User: The target is a Cupin 2 conserved barrel domain protein from Bacillota, possibly just one domain of it, and the binder is an 87-residue minibinder.

Target: MISRGSEMFKEIKEQMRGGKGSVEITHILKQDEINGKARLIAKVSLNPGCSIGWHEHVNEEEIYYIIRGKALVDDNGEKHELNPGDASLTVGGKFHSIENIGDDVLEFVAIILLYV

Starting design: NPPTPAELDAMFRRHVREVRRLIAAGSSAGALERMSRLYRQLMRQTRAAAEAARGKVEYSDYDDVFEQAQGQRLVLQLYIRELRARQ

Predicted complex (target, then binder):
């Protein structure tokens, strides 16, 4: 199957996980289109100063892969600046957050893999 | 009064603990399916609470609890599918 960018489902969440501003989630694939053990395969967009707040993953792990912009990722208490081409992995039992600390839109791919 | 986001989260966590106990006890796919139905009922309650809180400061907290519960719902569904394939 092919997922066309013009047809992808988009949603906007406010103060996601207690973060700042809006988060745009473009579902590269919808959950019913994913056959593997994943619940999220999406492109996430944050305007400058916006964030996804501090939260835990349980029986799952999340990958962020930075496409554009500059992110500050708090990885279980360790803060890292991520640039395009950089990635983070937060495993089950750990916490993380991400903030756009740049002047342009931050875009990254988010993938959540389920521990089954 | 309707449950708070924290109370709903606690209910979801309690349900996950019971599912883990049933899995460890070697429970049938049928028993786990009953737990899955109860979990989805709680998810519907959480979604209803989120919609009732739309435009209020609590909305994002209810939405966060709902989204977290989606993951555990899928984990249980995948486990039941695998269990049935072995039987």
């Amino acid at each position: 199957m092919i997922s066309r960018g013009s047809e992808m489902f988009k949603e906007i969440k406010e103060q996601m996980r207690g973060g700042k501003g809006s988060v745009e989630i473009t579902h590269i694939l919808k959950q019913d289109e994913i056959n593997g053990k994943a619940r999220l395969i999406a492109k996430v967009s944050l305007n400058p100063g916006c964030s996804i707040g501090w939260h835990e993953h349980v029986n799952e792990e999340e990958i962020y892969y930075i496409i554009r912009g500059k992110a500050l990722v708090d990885d279980n208490g360790e803060k890292h600046e991520l640039n395009p081409g950089d990635a983070s992995l937060t495993v089950g039992g750990k916490f993380h957050s991400i903030e756009n600390i740049g002047d342009d839109v931050l875009e990254f791919v988010a993938i959540i893999l389920l521990y089954v | 009064n309707p449950p708070t986001p924290a109370e709903l989260d606690a209910m979801f966590r309690r349900h996950v603990r019971e599912v883990r106990r049933l899995i460890a006890a070697g429970s049938s796919a049928g028993a786990l399916e009953r737990m899955s139905r109860l979990y989805r009922q709680l998810m519907r309650q959480t979604r209803a609470a989120a919609e009732a809180a739309r435009g209020k400061v609590e909305y994002s907290d209810y939405d966060d609890v709902f989204e977290q519960a989606q993951g555990q719902r899928l984990v249980l569904q995948l486990y039941i599918r695998e269990l049935r394939a072995r039987q």

How does this design sit on the target?

Reply: Mostly through helix 3. There, the binder's D63 and E67 form salt bridges with target K13, D64 and Q68 hydrogen bond to target R17, and Q72 to target V58 and N59. Further along, its L74, V75 and L78 rest against target R39, L114 and V116, respectively. From helix 1, binder R13 pairs with target E56, and R20 hydrogen bonds to target N59.

All structures and binding changes here are computed predictions, unconfirmed by measurement. Each trial is compared with the template, the best design up to that point.

User: What happens with L38A and Q68R? The binder's L38, in helix 2, has no lasting contact with the target, while Q68 has that bond to target R17.

Reply: The pair is predicted to boost binding greatly and becomes the template. A38 still stays clear of the target, and R68 sits near target R17, another positive charge. The binder settles differently, giving up some helix 3 contacts while its F12 meets target V58 and its V16 meets V58 and N59. That new helix 1 packing may explain the gain, but neither mutation can be credited alone.

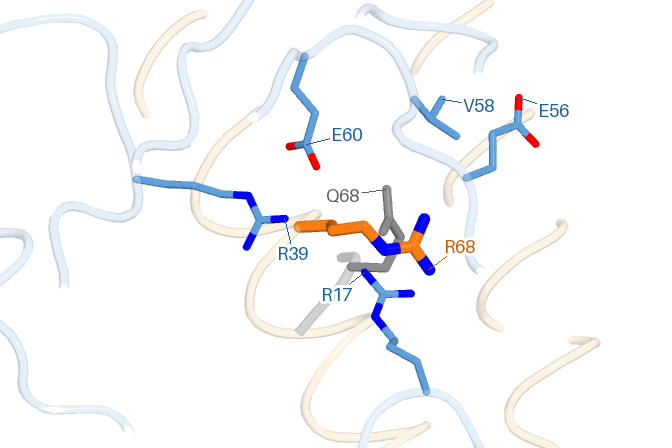
Q68R beside target R17, R39, E56, V58 and E60, with the old side chain gray, the new one orange and target residues blue. In every panel, a dashed line is a polar contact in that particular model; the discussion ignores those that don't recur across predictions.

User: What about R13L and V16N in helix 1? R13 pairs with target E56, and V16 lies against target V58 and N59.

Reply: They are predicted to diminish binding sharply, and the variant cannot be placed reliably. Removing a salt bridge's positive partner and making a greasy contact polar could each contribute.

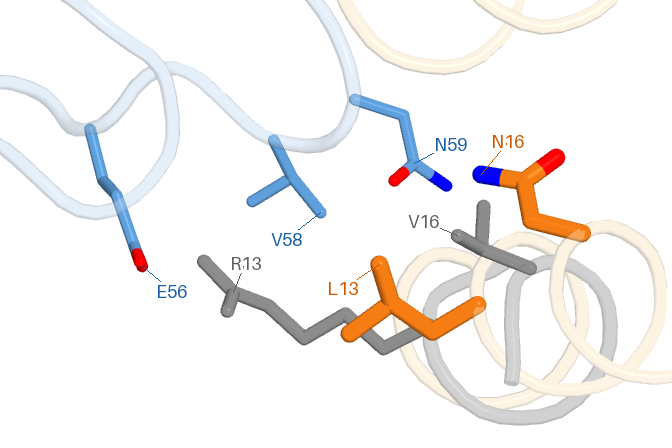
R13L and V16N with target E56, V58 and N59.

User: And R68W with Y79F? R68 is near target R17, and Y79, late in helix 3, leans on target V116.

Reply: This trial is also predicted to diminish binding greatly, with no trustworthy bound arrangement. Tryptophan may be too bulky for the polar surroundings of position 68, though the lost tyrosine hydroxyl could matter too.

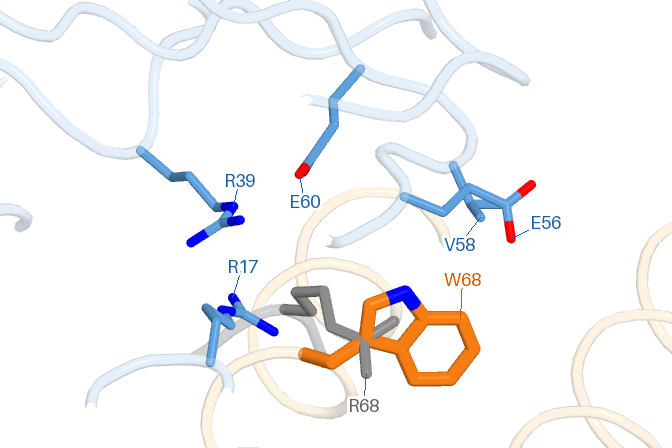
R68W with target R17, R39, E56, V58 and E60.

User: How do D61Y and R68Q fare? D61, in helix 3, holds no consistent target contact, and R68 still neighbors target R17.

Reply: Together they are predicted to boost binding, so both enter the template, which keeps A38. Y61 lies against target R17 and G18, while the restored Q68 only brushes its target neighbors. The binder's S60 gains a hydrogen bond to the backbone of target Q15, and its E67 a salt bridge to target R39. Covering the target's loop with a ring and easing charge repulsion are both plausible reasons.

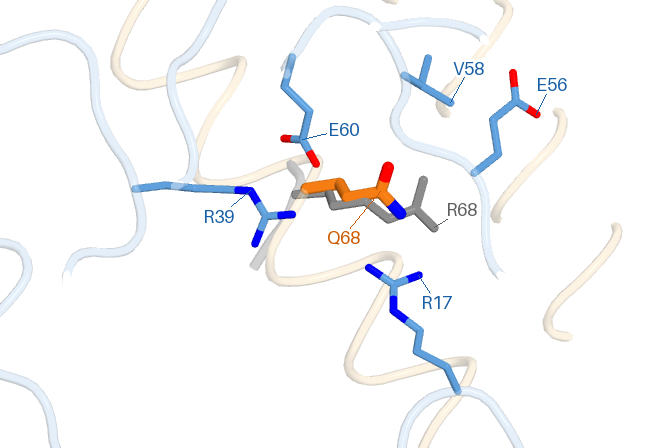
R68Q with target R17, R39, E56, V58 and E60.

User: What do Q68W and L74N do? Q68 brushes target R17, R39, E56, V58 and E60, and L74 grazes target Q31.

Reply: They are predicted to diminish binding by a wide margin. N74 hydrogen bonds to target Q31, but W68 makes only glancing contact. Binder S60 loses its bond to target Q15, and V75 its contact with target Y115. Tryptophan at 68 is again suspect, though again it has company.

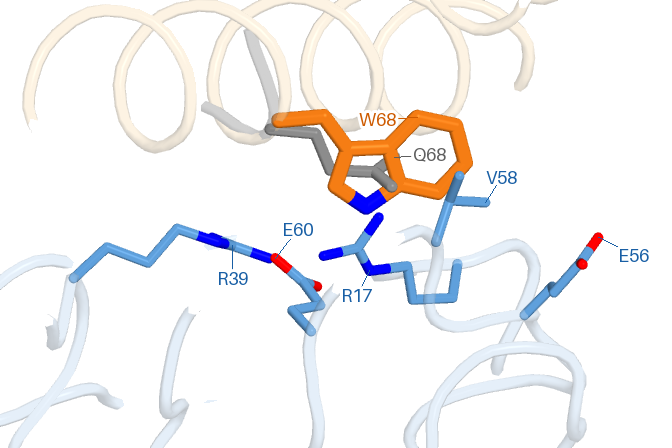
Q68W with target R17, R39, E56, V58 and E60.

User: What about E67L alone? E67 bridges to target K13 and R39, and also sits near target E11.

Reply: Predicted binding is essentially unchanged, and the template stays. L67 just skims target K13 and R39. Relief from repulsion by target E11 may offset the lost salt bridges, or those bridges may be worth little.

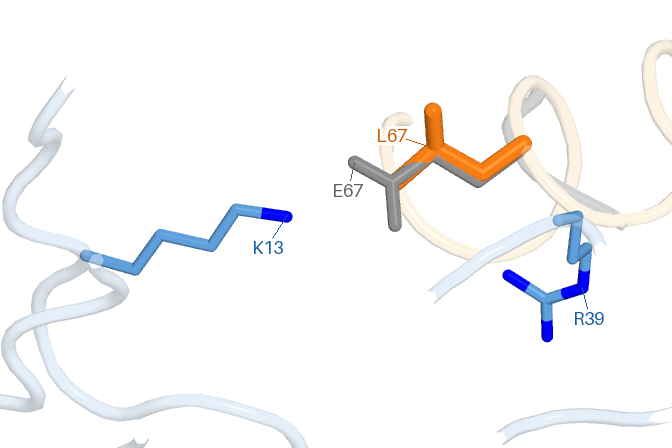
E67L with target K13 and R39.

User: And F12E with D63W? F12 rests on target V58, and D63 pairs with target K13.

Reply: These are predicted to diminish binding severely, leaving the binder's position uncertain. One puts a charge against a hydrophobic side chain and the other trades a salt bridge for bulk, so either could be responsible.

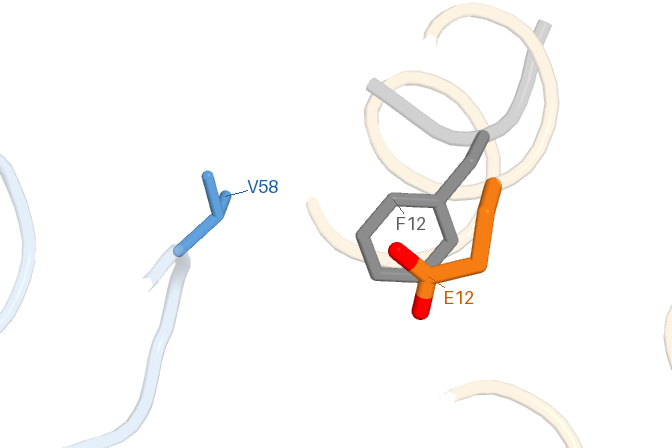
F12E with target V58.

User: What follows from Y61D and Q72R? Y61 covers target R17 and G18. Q72 nestles against target N59, hydrogen bonding to it and to the backbones of N59 and Y115.

Reply: The combination is predicted to diminish binding greatly. Neither new residue keeps hold of the target, and the binder moves, with its F12, R13 and V16 losing contacts. Its R54 and Y59 find new ones around target I12 to E14, apparently too little to compensate. Arginine probably cannot reproduce the glutamine's bonds, but the ring at 61 disappears at the same time.

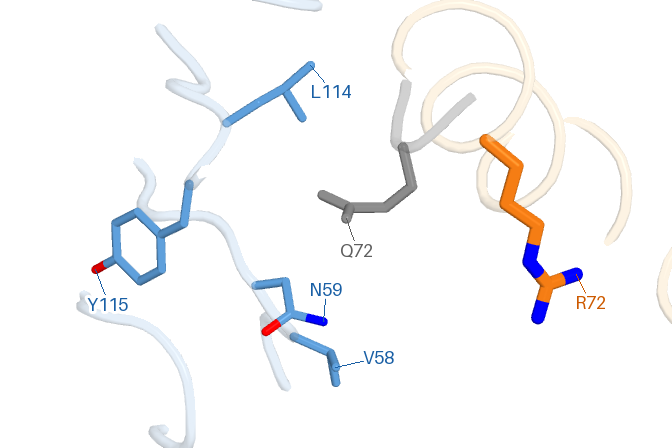
Q72R with target V58, N59, L114 and Y115.

User: How about D63E and L74T? D63 has its salt bridge to target K13, and L74 its light touch on target Q31.

Reply: Binding is predicted to stay about level, so neither is kept. E63 loses the bridge and approaches target E11, T74 falls out of contact, and binder E67 lets go of target R39. The contacts don't explain why this costs so little.

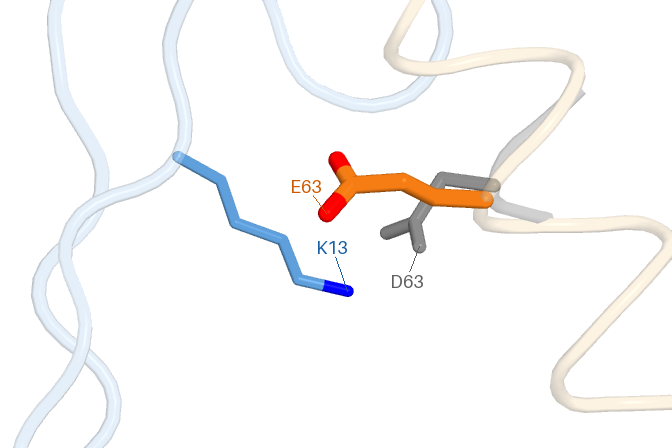
D63E with target K13.

User: And E67Q with Q68R? E67 pairs with target K13 and R39, while Q68 lightly contacts the patch around target R17 and V58.

Reply: This trial is predicted to diminish binding. Q67 only grazes target R39, and R68 grazes R39, V58 and E60. Removing an acid while adding a base may suit this partly positive surface poorly. Still, R68 belongs to an earlier template and E67L changes little, so context seems to matter.

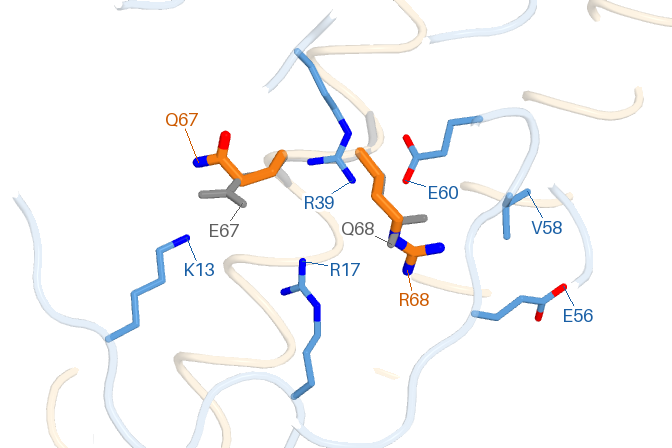
E67Q and Q68R with target K13, R17, R39, E56, V58 and E60.

User: What does F12L do by itself? F12 is the ring against target V58.

Reply: It is predicted to diminish binding steeply. L12 no longer engages the target, and binder Q72 loses its bond to the backbone of target Y115. Leucine is hydrophobic too, so the position probably needs phenylalanine's reach or flat shape, which glutamate also lacks.

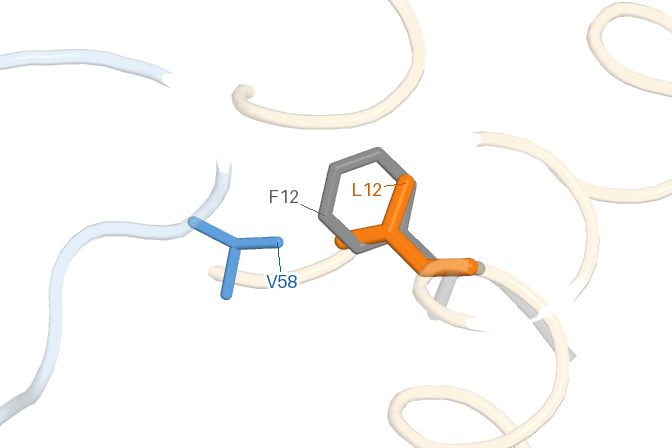
F12L with target V58.

User: And V16T? V16 sits against target N59.

Reply: The mutation is predicted to diminish binding. T16 keeps that contact, but the binder's E67 loses target R39, and its Q72 and V75 lose target Y115. Threonine is shaped like valine, so polarity is the likelier problem, consistent with the V16N trial.

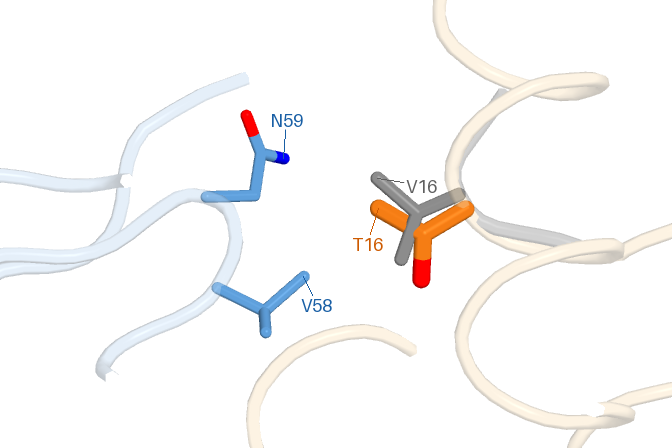
V16T with target V58 and N59.

User: What about L78M? L78, in helix 3, only just reaches target K37.

Reply: L78M is predicted to boost binding and joins the template. M78 lies properly against target K37, perhaps because its longer, flexible side chain can follow the lysine's hydrocarbon stem. Further away, binder S60 gains hydrogen bonds to target R17 and G18, and D63 a salt bridge to R17, although V75 loses target Y115.

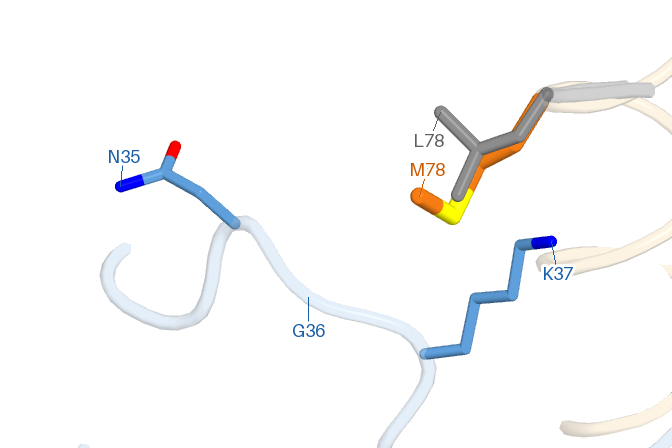
L78M with target N35, G36 and K37.

User: How do E67D and V75L fare? E67 now bridges target K13, R17 and R39, and V75 fits against target K37, L114 and V116.

Reply: They are predicted to diminish binding. The shorter D67 keeps target K13 and R17 but misses R39. L75 keeps the same neighbors, yet binder M78 loses target K37 and Q72 loses target Y115. The larger leucine may nudge the helix outward, though the two effects cannot be separated.

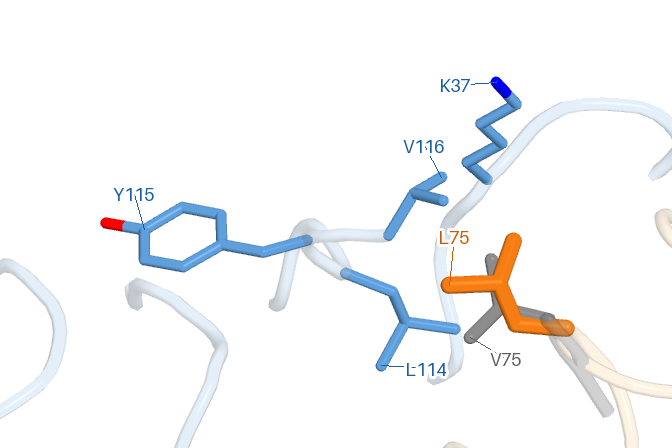
V75L with target K37, L114, Y115 and V116.

User: What happens with R13A? R13 pairs with target E56 and lies along target V58.

Reply: Alanine here is predicted to diminish binding. A13 reaches neither residue, and although binder V16 picks up target V58, S60 loses contacts with target M16, R17 and G18. Arginine probably contributes both its charge and its long stem.

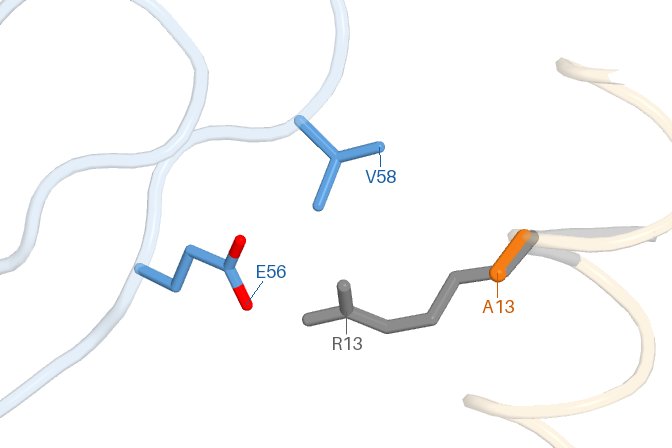
R13A with target E56 and V58.

User: And Y61F? Y61 rests on target R17 and G18.

Reply: No real change in binding is predicted, and the template keeps tyrosine. F61 covers the same residues, while binder L74 slips off target Q31. The hydroxyl appears dispensable as long as the ring remains.

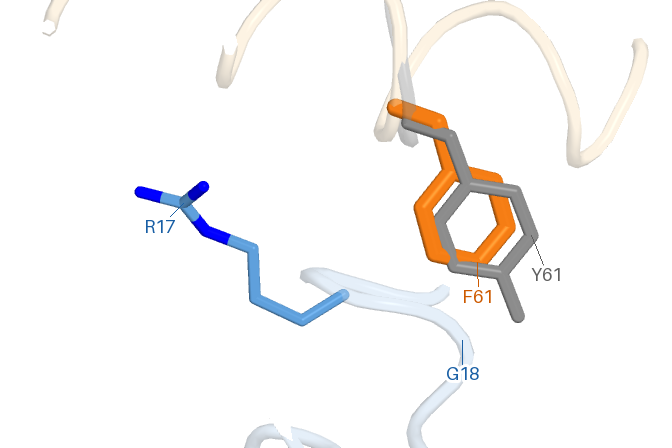
Y61F with target R17 and G18.

User: What about R13Y and G71E? R13 holds target E56 and V58, and G71, in helix 3, faintly contacts target R39 and L114.

Reply: The pair is predicted to diminish binding drastically, and no dependable complex emerges. Tyrosine cannot form the salt bridge, and glutamate may not fit where glycine passes so near the target.

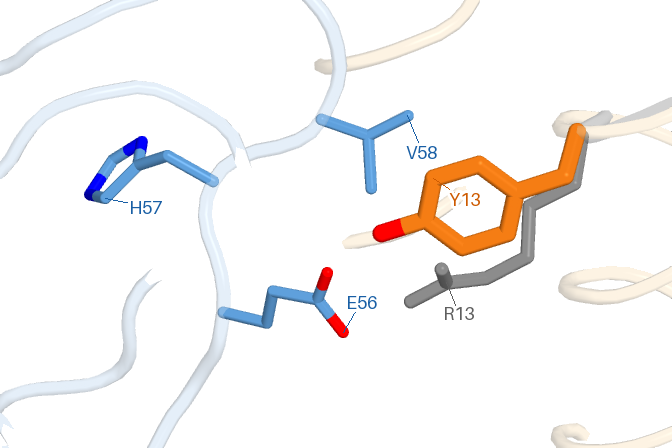
R13Y with target E56, H57 and V58, the variant laid onto the template's pose.

User: And R20H with G71A? R20 hydrogen bonds to target N59, and G71 skims target R39 and L114.

Reply: These are predicted to diminish binding. H20 keeps the bond to target N59 and adds one to the backbone of target V116, while A71 presses against target R39 and L114. However, binder V57 and S60 lose contacts with target Q15 and M16. The local gains may tilt helix 3 away from that loop, though either mutation could be the cause.

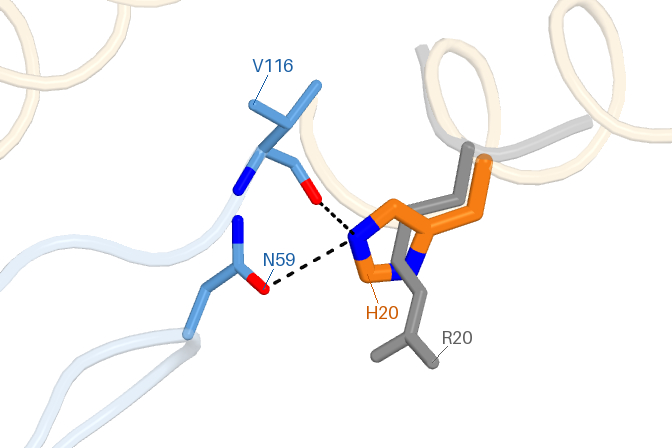
R20H with target N59 and V116.

User: Which design comes out best overall?

Reply: The template carrying L38A, D61Y and L78M, with position 68 back to glutamine. Its modelled interface is confident, and the changes are predicted to boost binding greatly over the start.

Final design: NPPTPAELDAMFRRHVREVRRLIAAGSSAGALERMSRAYRQLMRQTRAAAEAARGKVEYSYYDDVFEQAQGQRLVLQMYIRELRARQ

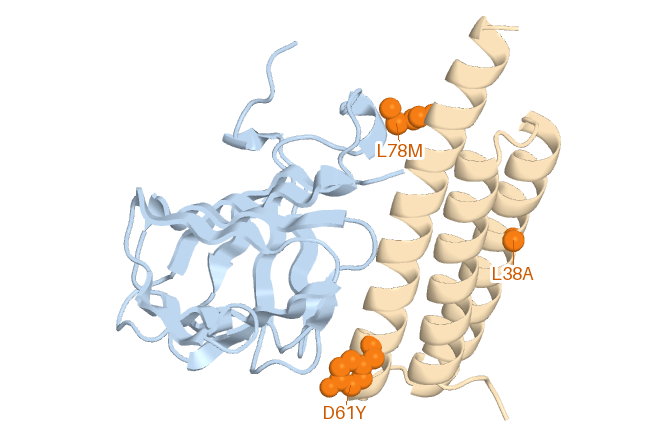
The final complex, with the target pale blue, the binder pale orange and side chains that differ from the start as orange spheres.

User: So what does this target want from a binder?

Reply: On binder helix 1, the predictions favor phenylalanine at 12 against target V58, arginine at 13 for target E56, and nonpolar valine at 16 beside target N59. Single mutations support each of these.

On helix 3, they favor methionine at 78 along target K37 and, less directly, an aromatic ring at 61 over target R17 and G18. Glutamine at 72, valine at 75 and glycine at 71 look worth keeping, as does arginine at 20 on helix 1, though these are only changed in pairs. The acids at 63, 64 and 67 complement the target's K13, R17 and R39, but 63 and 67 tolerate some change.

The predictions argue against shrinking 12 or 13, making 16 polar and, more tentatively, adding bulk at 68, 71 or 75. They favor judging the whole interface, since a new contact in one place can come with losses in another.